The target is a STAS domain-containing protein from Orbaceae.

Target sequence: MSQSVQWQKQQQTLVLSGVLDRNTLNTIWQETDIAQNMQSIDVSALTRVDSAGLALLAYYCTHHDIALRGVSSQLSTLIELYNLSTVIKVQ

Starting binder sequence: SEKEIIRELEKLEKQIKEMLKKGKASKEEVIEIVAKVFDFLANNELPEKYSKKLRKLLFELLKSNQ

A model of the two together, with the target as the first chain:
């Protein structure tokens, strides 16, 4: 069974849930306006993020000046490992 | 091998430099190369000197327009 990712806009927060990886990215980047008027991306409901998922988050955070919310300790460790704290704002 | 790791490092750096020079990479292309760099860094133990250069180029790409 393939995994999936879901998204929902709640005010100015883009809430992601499920699996964000190489196999699910297409669901997100196909949505042309997904980051429009968003101030943050909430990742607390993601159960898995691989390198491709993290690359997508880094891209949207830098190009749209969006902060990440709900970052787990595991994801925070990856952000530090790649020195992404200089380009990704974490709330 | 170490030789293959260094060759792949140089290939990634060249790809990023070419994307930066052209300034026309799509978001999909940028996301794909960024993911490749993350995978490369996770799977290979390199002296910080080598990984520092690759990370600098990566951050330049993330900050640039597409």
């Amino acid at each position: 069974m393939s995994q999936s990712v879901q998204w929902q806009k709640q005010q100015q927060t883009l809430v992601l849930s499920g699996v964000l990886d190489r196999n699910t990215l297409n669901t997100i980047w196909q949505e042309t306006d997904i980051a429009q008027n968003m101030q943050s991306i909430d990742v607390s409901a993601l159960t898995r993020v691989d390198s491709a998922g993290l690359a997508l988050l880094a891209y949207y955070c830098t190009h749209h000046d969006i902060a990440l919310r709900g970052v787990s300790s595991q994801l925070s460790t990856l952000i530090e490992l790649y020195n992404l704290s200089t380009v990704i704002k974490v709330q | 091998s170490e030789k293959e790791i260094i060759r792949e490092l140089e290939k990634l750096e060249k790809q990023i430099k070419e994307m930066l020079k052209k300034g026309k990479a799509s978001k999909e292309e940028v996301i794909e190369i960024v993911a490749k760099v993350f995978d490369f860094l996770a799977n290979n133990e390199l002296p910080e000197k080598y990984s520092k250069k690759l990370r600098k180029l990566l951050f330049e790409l993330l900050k640039s327009n597409q």

All structures and outcomes here are computed predictions, and none was measured in an experiment.

The first mutant changed I to L at binder position 31, where isoleucine in helix 2 lay against the target's W29, A55, L56 and Y59. The modelled interface deteriorated sharply. Leucine lost target A55, and contacts with target A58, T62 and Y82 disappeared elsewhere. The two residues are isomers, so the placement of the branch probably mattered.

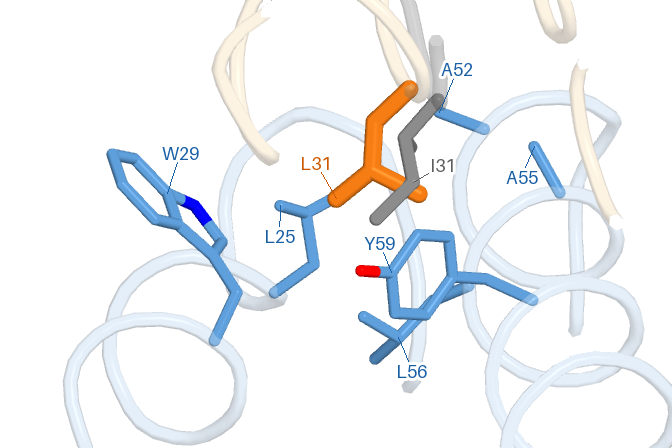
I to L at position 31, with the old side chain gray, the new one orange and target residues, including W29, A55, L56 and Y59, blue. Here and below, any dashes link polar atoms that lie close in one sampled model; only those that persist from model to model count as bonds in the text.

V to D at position 34 replaced a valine that rested on target A55. This mutant underperformed badly in silico and could not be placed reliably on the target. The likely cause was the cost of burying a carboxylate against a methyl group.

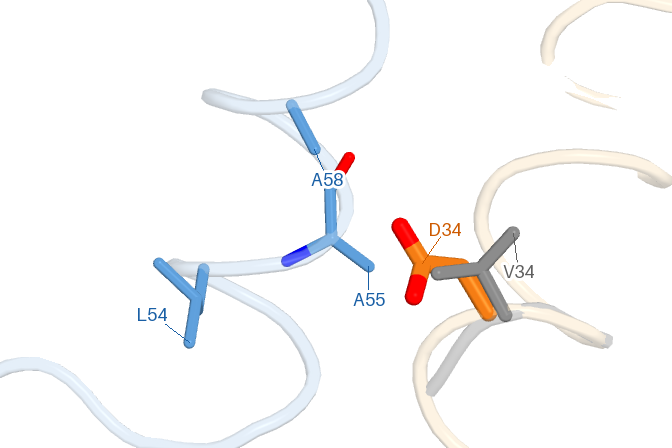
V to D at position 34, overlaid on the parent's pose beside target L54, A55 and A58.

Next came E to L at position 28, where glutamate touched target W29. The modelled interaction got weaker. Leucine still reached W29, but binder I31 lost that ring and binder L41 lost target Y82. Extra hydrophobicity here apparently disturbed the fit elsewhere.

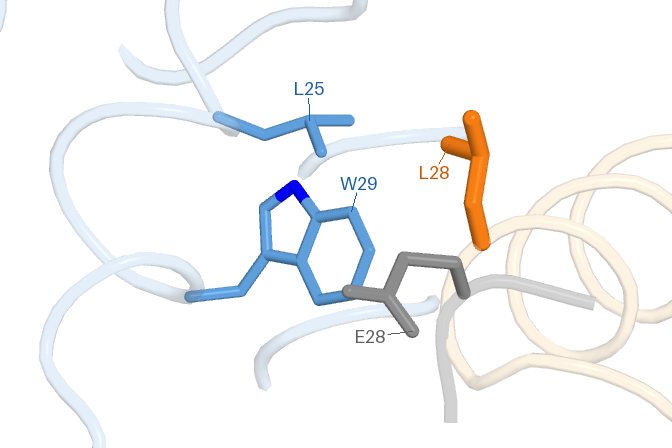
E to L at position 28, with target L25 and W29.

A double mutant repeated I to L at position 31 and added F to M at position 59, whose ring in helix 3 covered target L84 and V87. The modelled interface deteriorated greatly. Leucine kept all four of isoleucine's partners this time, while methionine retained only V87. Since the leucine had been harmful alone, methionine's share was uncertain.

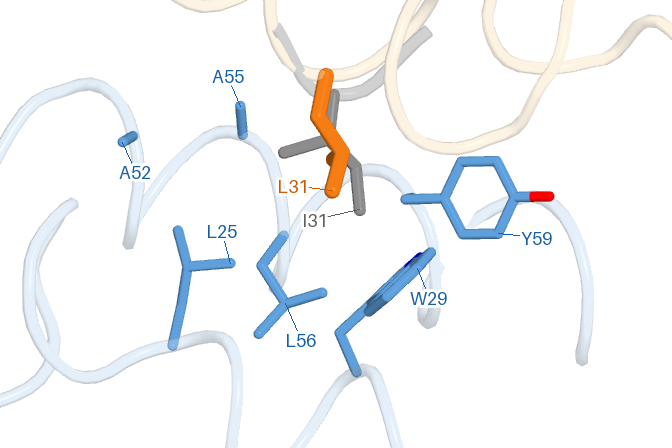
I to L at position 31, among target W29, A55, L56 and Y59.

K to W at position 27 was paired with F to V at position 38. The lysine had touched target W29 and Y59 and hydrogen-bonded to the W29 backbone. The phenylalanine had nestled among target S51, L54, A55, Y82 and L84, its backbone hydrogen-bonded to Y82. In silico, the pair underperformed severely, yielding no dependable pose. Valine may have underfilled the pocket, although the bulky tryptophan could also have been responsible.

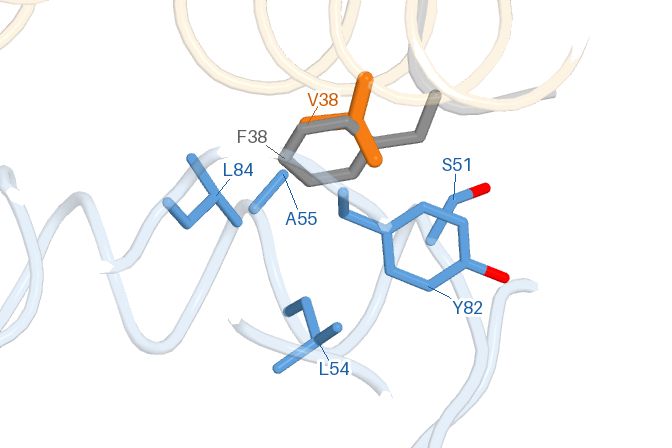
F to V at position 38, with target S51, L54, A55, Y82 and L84.

A to T at position 35, facing target A52, accompanied F to Y at position 38, in the pocket beside target Y82. The modelled interaction got much weaker. Both residues kept their partners, so the contacts offered no explanation. One possibility was that the added hydroxyl groups were costly to bury.

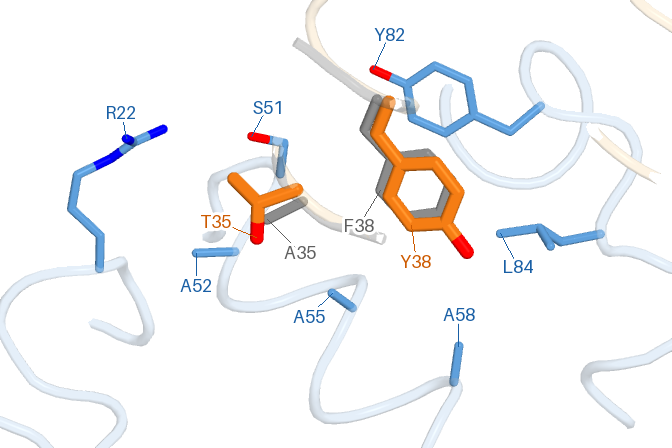
F to Y at position 38 and A to T at position 35, near target S51, A52, A55 and Y82.

R to Q at position 55 altered a helix 3 residue that leaned on target N83. The modelled interface improved, and this mutant became the parent. Glutamine only grazed target L81, Y82 and N83, while binder K63 gained contact with target V87. A shorter, neutral side chain may have let the helix settle more comfortably.

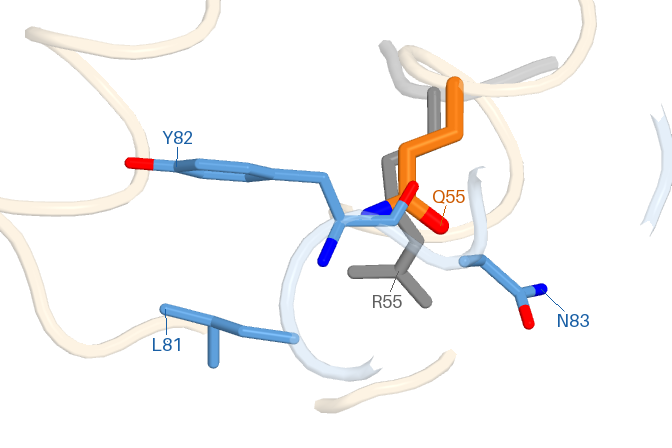
R to Q at position 55, beside target L81, Y82 and N83.

F to L at position 38 removed the ring lying among target S51, L54, A55, Y82 and L84. The modelled interaction was essentially unchanged, and the parent kept phenylalanine. Leucine preserved those contacts, and binder A42 now met target Y82, suggesting that this pocket did not require aromaticity.

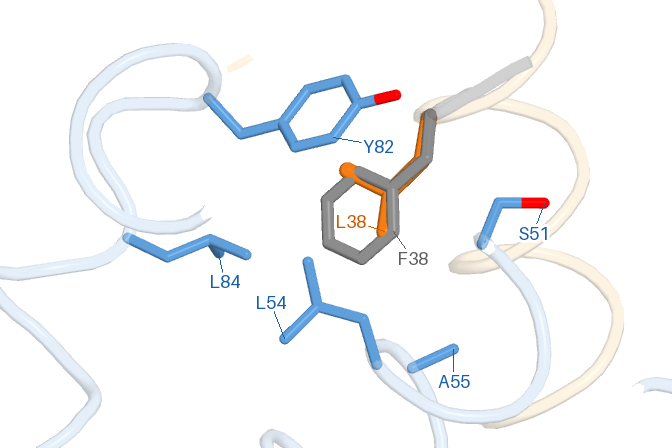
F to L at position 38, with target S51, L54, A55, Y82 and L84.

V to I at position 30 came with I to V at position 31. Both old residues touched target Y59, and the latter also met target W29, A55 and L56. The mutant outperformed the parent in silico, and both mutations were carried forward. The two positions kept their partners and binder K27 lost its hydrogen bond, so the contacts did not explain the gain. Together, the mutations may have distributed bulk better while preserving the beta-branching that leucine lacked.

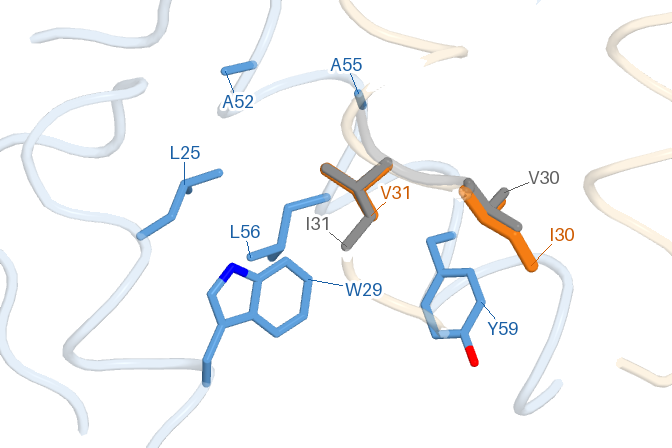
I to V at position 31 and V to I at position 30, near target W29, A55, L56 and Y59.

K to M at position 27 and Q to M at position 55 followed. In the new parent, the lysine lay against target W29 and Y59, and the glutamine hydrogen-bonded to the backbone of target Y82. The modelled interface deteriorated steeply. Neither methionine held a consistent contact, the binder shifted, and its F38 and L41 lost interactions with Y82. One or both polar side chains probably helped to position it.

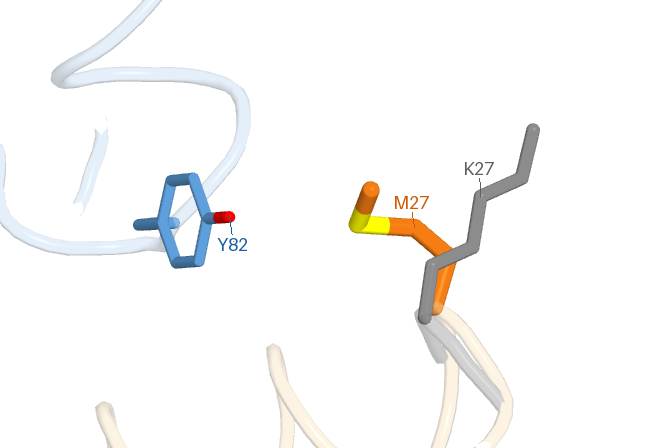
K to M at position 27, with the parent overlaid on the mutant's pose and target Y82 drawn.

Another mutant combined F to N at position 38, in the pocket by target Y82, with L to N at position 62. That leucine had contacted target A58, Y59 and T62, its backbone hydrogen-bonded to T62. The modelled interaction got far weaker, and no credible binding arrangement emerged. Small polar amides presumably could not replace two hydrophobic anchors.

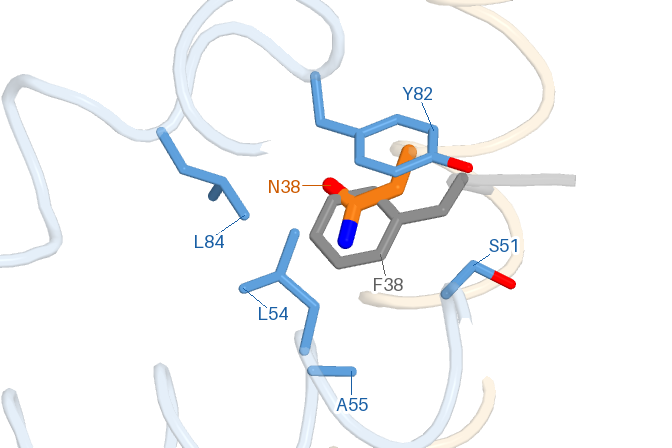
F to N at position 38, with target S51, L54, A55, Y82 and L84.

Q to F at position 55 replaced the amide bonded to target Y82, while N to L at position 65 changed a loop residue that brushed target H63. The mutant underperformed by a wide margin in silico. It docked differently, with phenylalanine on target S51, A52, A55 and Y82 and leucine on target T62. The new ring may have competed for the site that binder F38 had occupied.

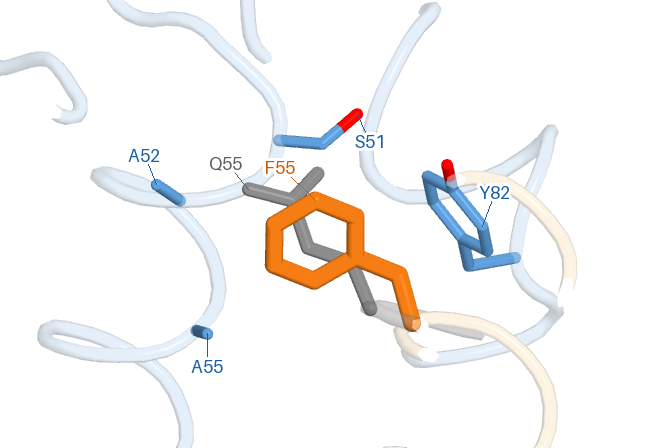
Q to F at position 55, with the parent overlaid on the mutant's pose near target S51, A52, A55 and Y82.

F to L at position 38, among target S51, L54, A55, Y82 and L84, was then repeated in the current parent. The modelled interface held level, and the mutation was not kept. Leucine reached only L54, Y82 and L84, and binder L41 and F59 each lost a partner. A new hydrogen bond from the backbone of binder L62 to target H63 may have compensated.

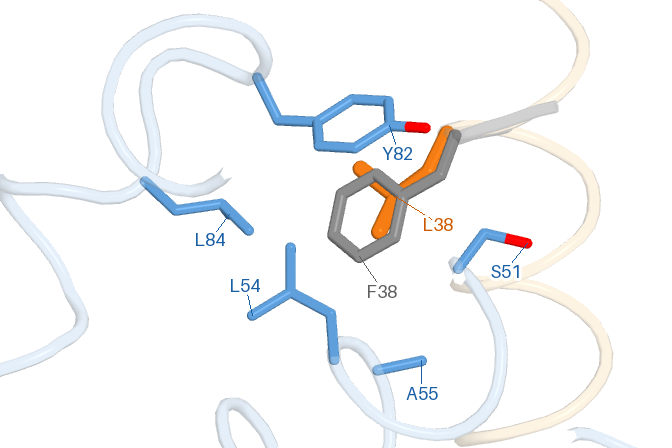
F to L at position 38, beside target S51, L54, A55, Y82 and L84.

A to L at position 42 enlarged a residue that scarcely reached target Y82. In silico, the mutant roughly matched the parent, which was retained. Binder L62 again bonded to target H63, but the new leucine only skimmed target L78, L81 and Y82, probably too lightly to help.

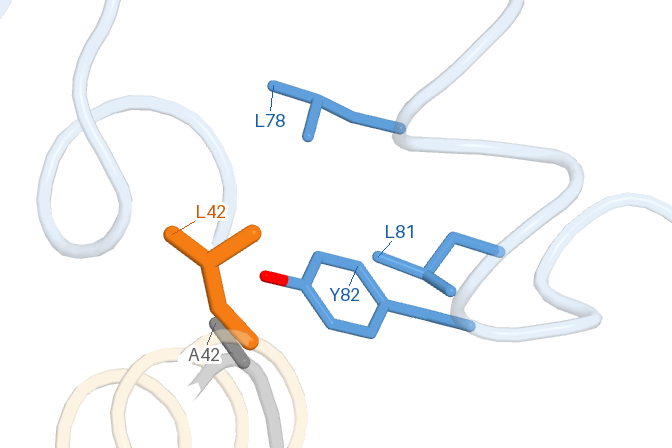
A to L at position 42, with target L78, L81 and Y82.

E to K at position 28, against target W29, was combined with D to T at position 39, where aspartate formed a salt bridge with target R22 and a hydrogen bond with target S51. The modelled interaction got much weaker. The W29 and S51 contacts survived, but the salt bridge did not. Losing that charge pair was the likeliest cause, although neither mutation was tested alone.

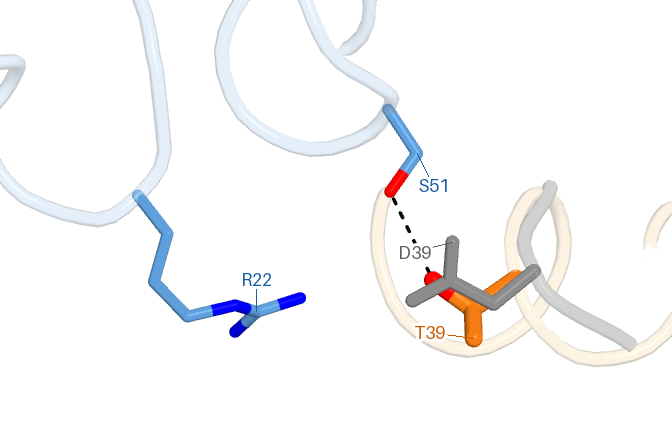
D to T at position 39, with target R22 and S51.

L to K at position 62 changed the side chain lying on target A58, Y59 and T62. The mutant underperformed heavily in silico, and its placement on the target was uncertain. A charged amine probably suited this largely nonpolar patch poorly.

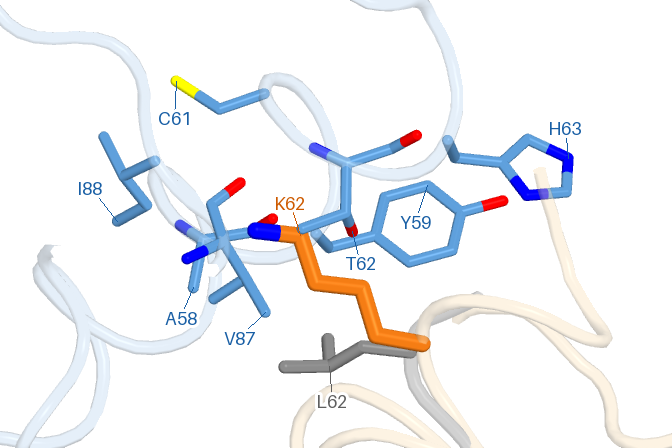
L to K at position 62, overlaid on the parent's pose near target A58, Y59, T62 and H63.

K to W at position 27, beside target W29 and Y59, was joined by F to L at position 59, which touched target N83, L84 and V87. A large deterioration of the modelled interface followed. Tryptophan added target L56, whereas leucine kept only V87, as methionine had. Lost coverage at position 59, excess bulk at position 27, or both could have been responsible.

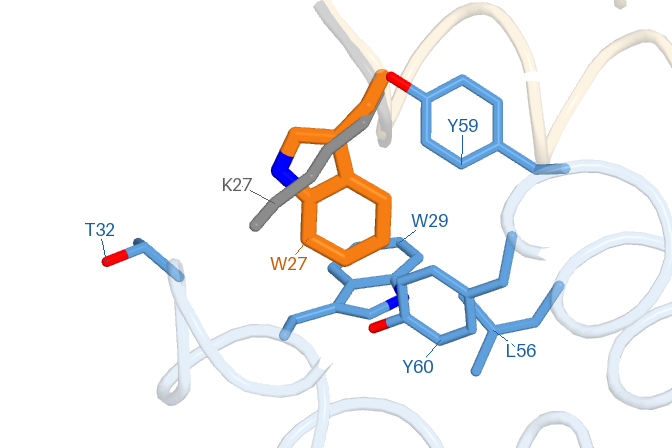
K to W at position 27, among target W29, L56, Y59 and Y60.

F to Y at position 38 and Q to D at position 55 changed two residues that hydrogen-bonded with target Y82. The modelled interaction became far weaker. Tyrosine lost target S51, and aspartate bonded to target N83 instead of Y82. Tyrosine had now appeared in two poor mutants, which cast suspicion on its hydroxyl, but the new charge could also have contributed.

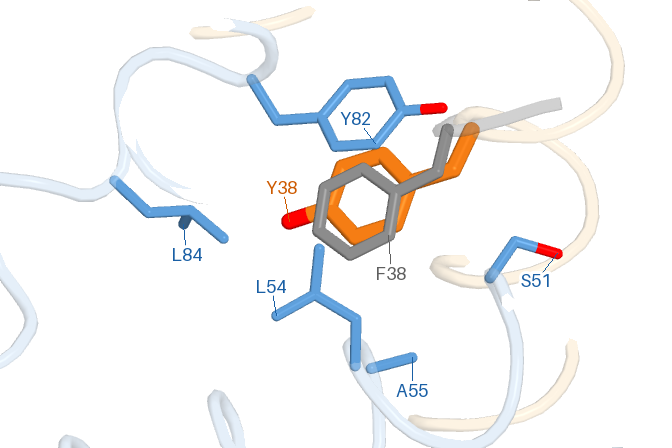
F to Y at position 38, with target S51, L54, A55, Y82 and L84.

K to R at position 27 and E to K at position 28 altered neighbours on target W29, the first of which also touched target Y59. The modelled interface was about as good as before, and neither mutation was kept. Both residues still met W29, and arginine hydrogen-bonded to target Y60 and the backbones of target I28, W29 and E31. Binder Q55, however, lost its hydrogen bond. The new bonds may have done little more than replace bonds to water.

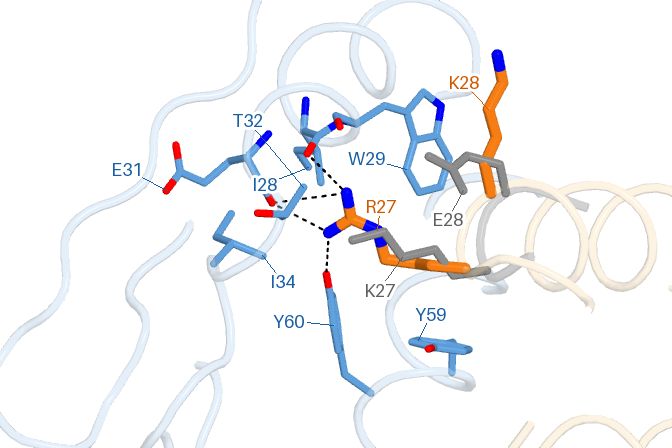
K to R at position 27 and E to K at position 28, near target I28, W29, E31, Y59 and Y60.

The best design carried V to I at position 30, I to V at position 31 and R to Q at position 55. It outperformed the starting binder in silico, and its interface was predicted with confidence.

Final binder sequence: SEKEIIRELEKLEKQIKEMLKKGKASKEEIVEIVAKVFDFLANNELPEKYSKKLQKLLFELLKSNQ

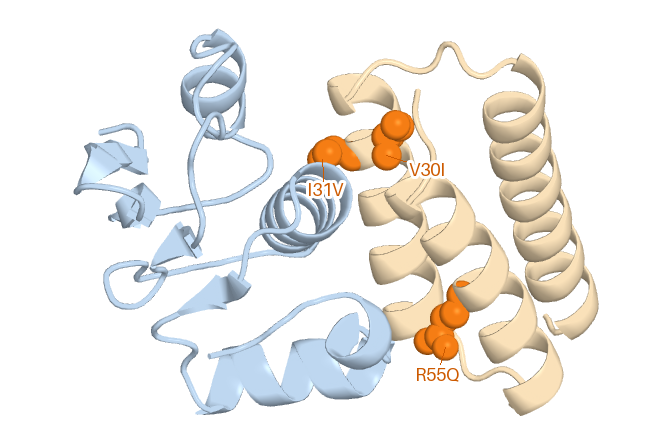
The whole final complex, with the target pale blue, the binder pale orange and the mutated side chains as orange spheres.

Against this target, the predictions favored a hydrophobic face on binder helices 2 and 3: isoleucine at position 30 paired with valine at 31, valine at 34, phenylalanine or leucine at 38, phenylalanine at 59 and leucine at 62. Around it they favored glutamine at 55 and, on the evidence of double mutants only, aspartate at 39 opposite target R22 and lysine or arginine at 27.

They disfavored leucine at positions 28 and 31, aspartate at 34 and lysine at 62. Tryptophan at 27, tyrosine or small residues at 38, hydrophobic or acidic residues at 55 and loss of the ring at 59 also looked worth avoiding, although each was seen only alongside another mutation.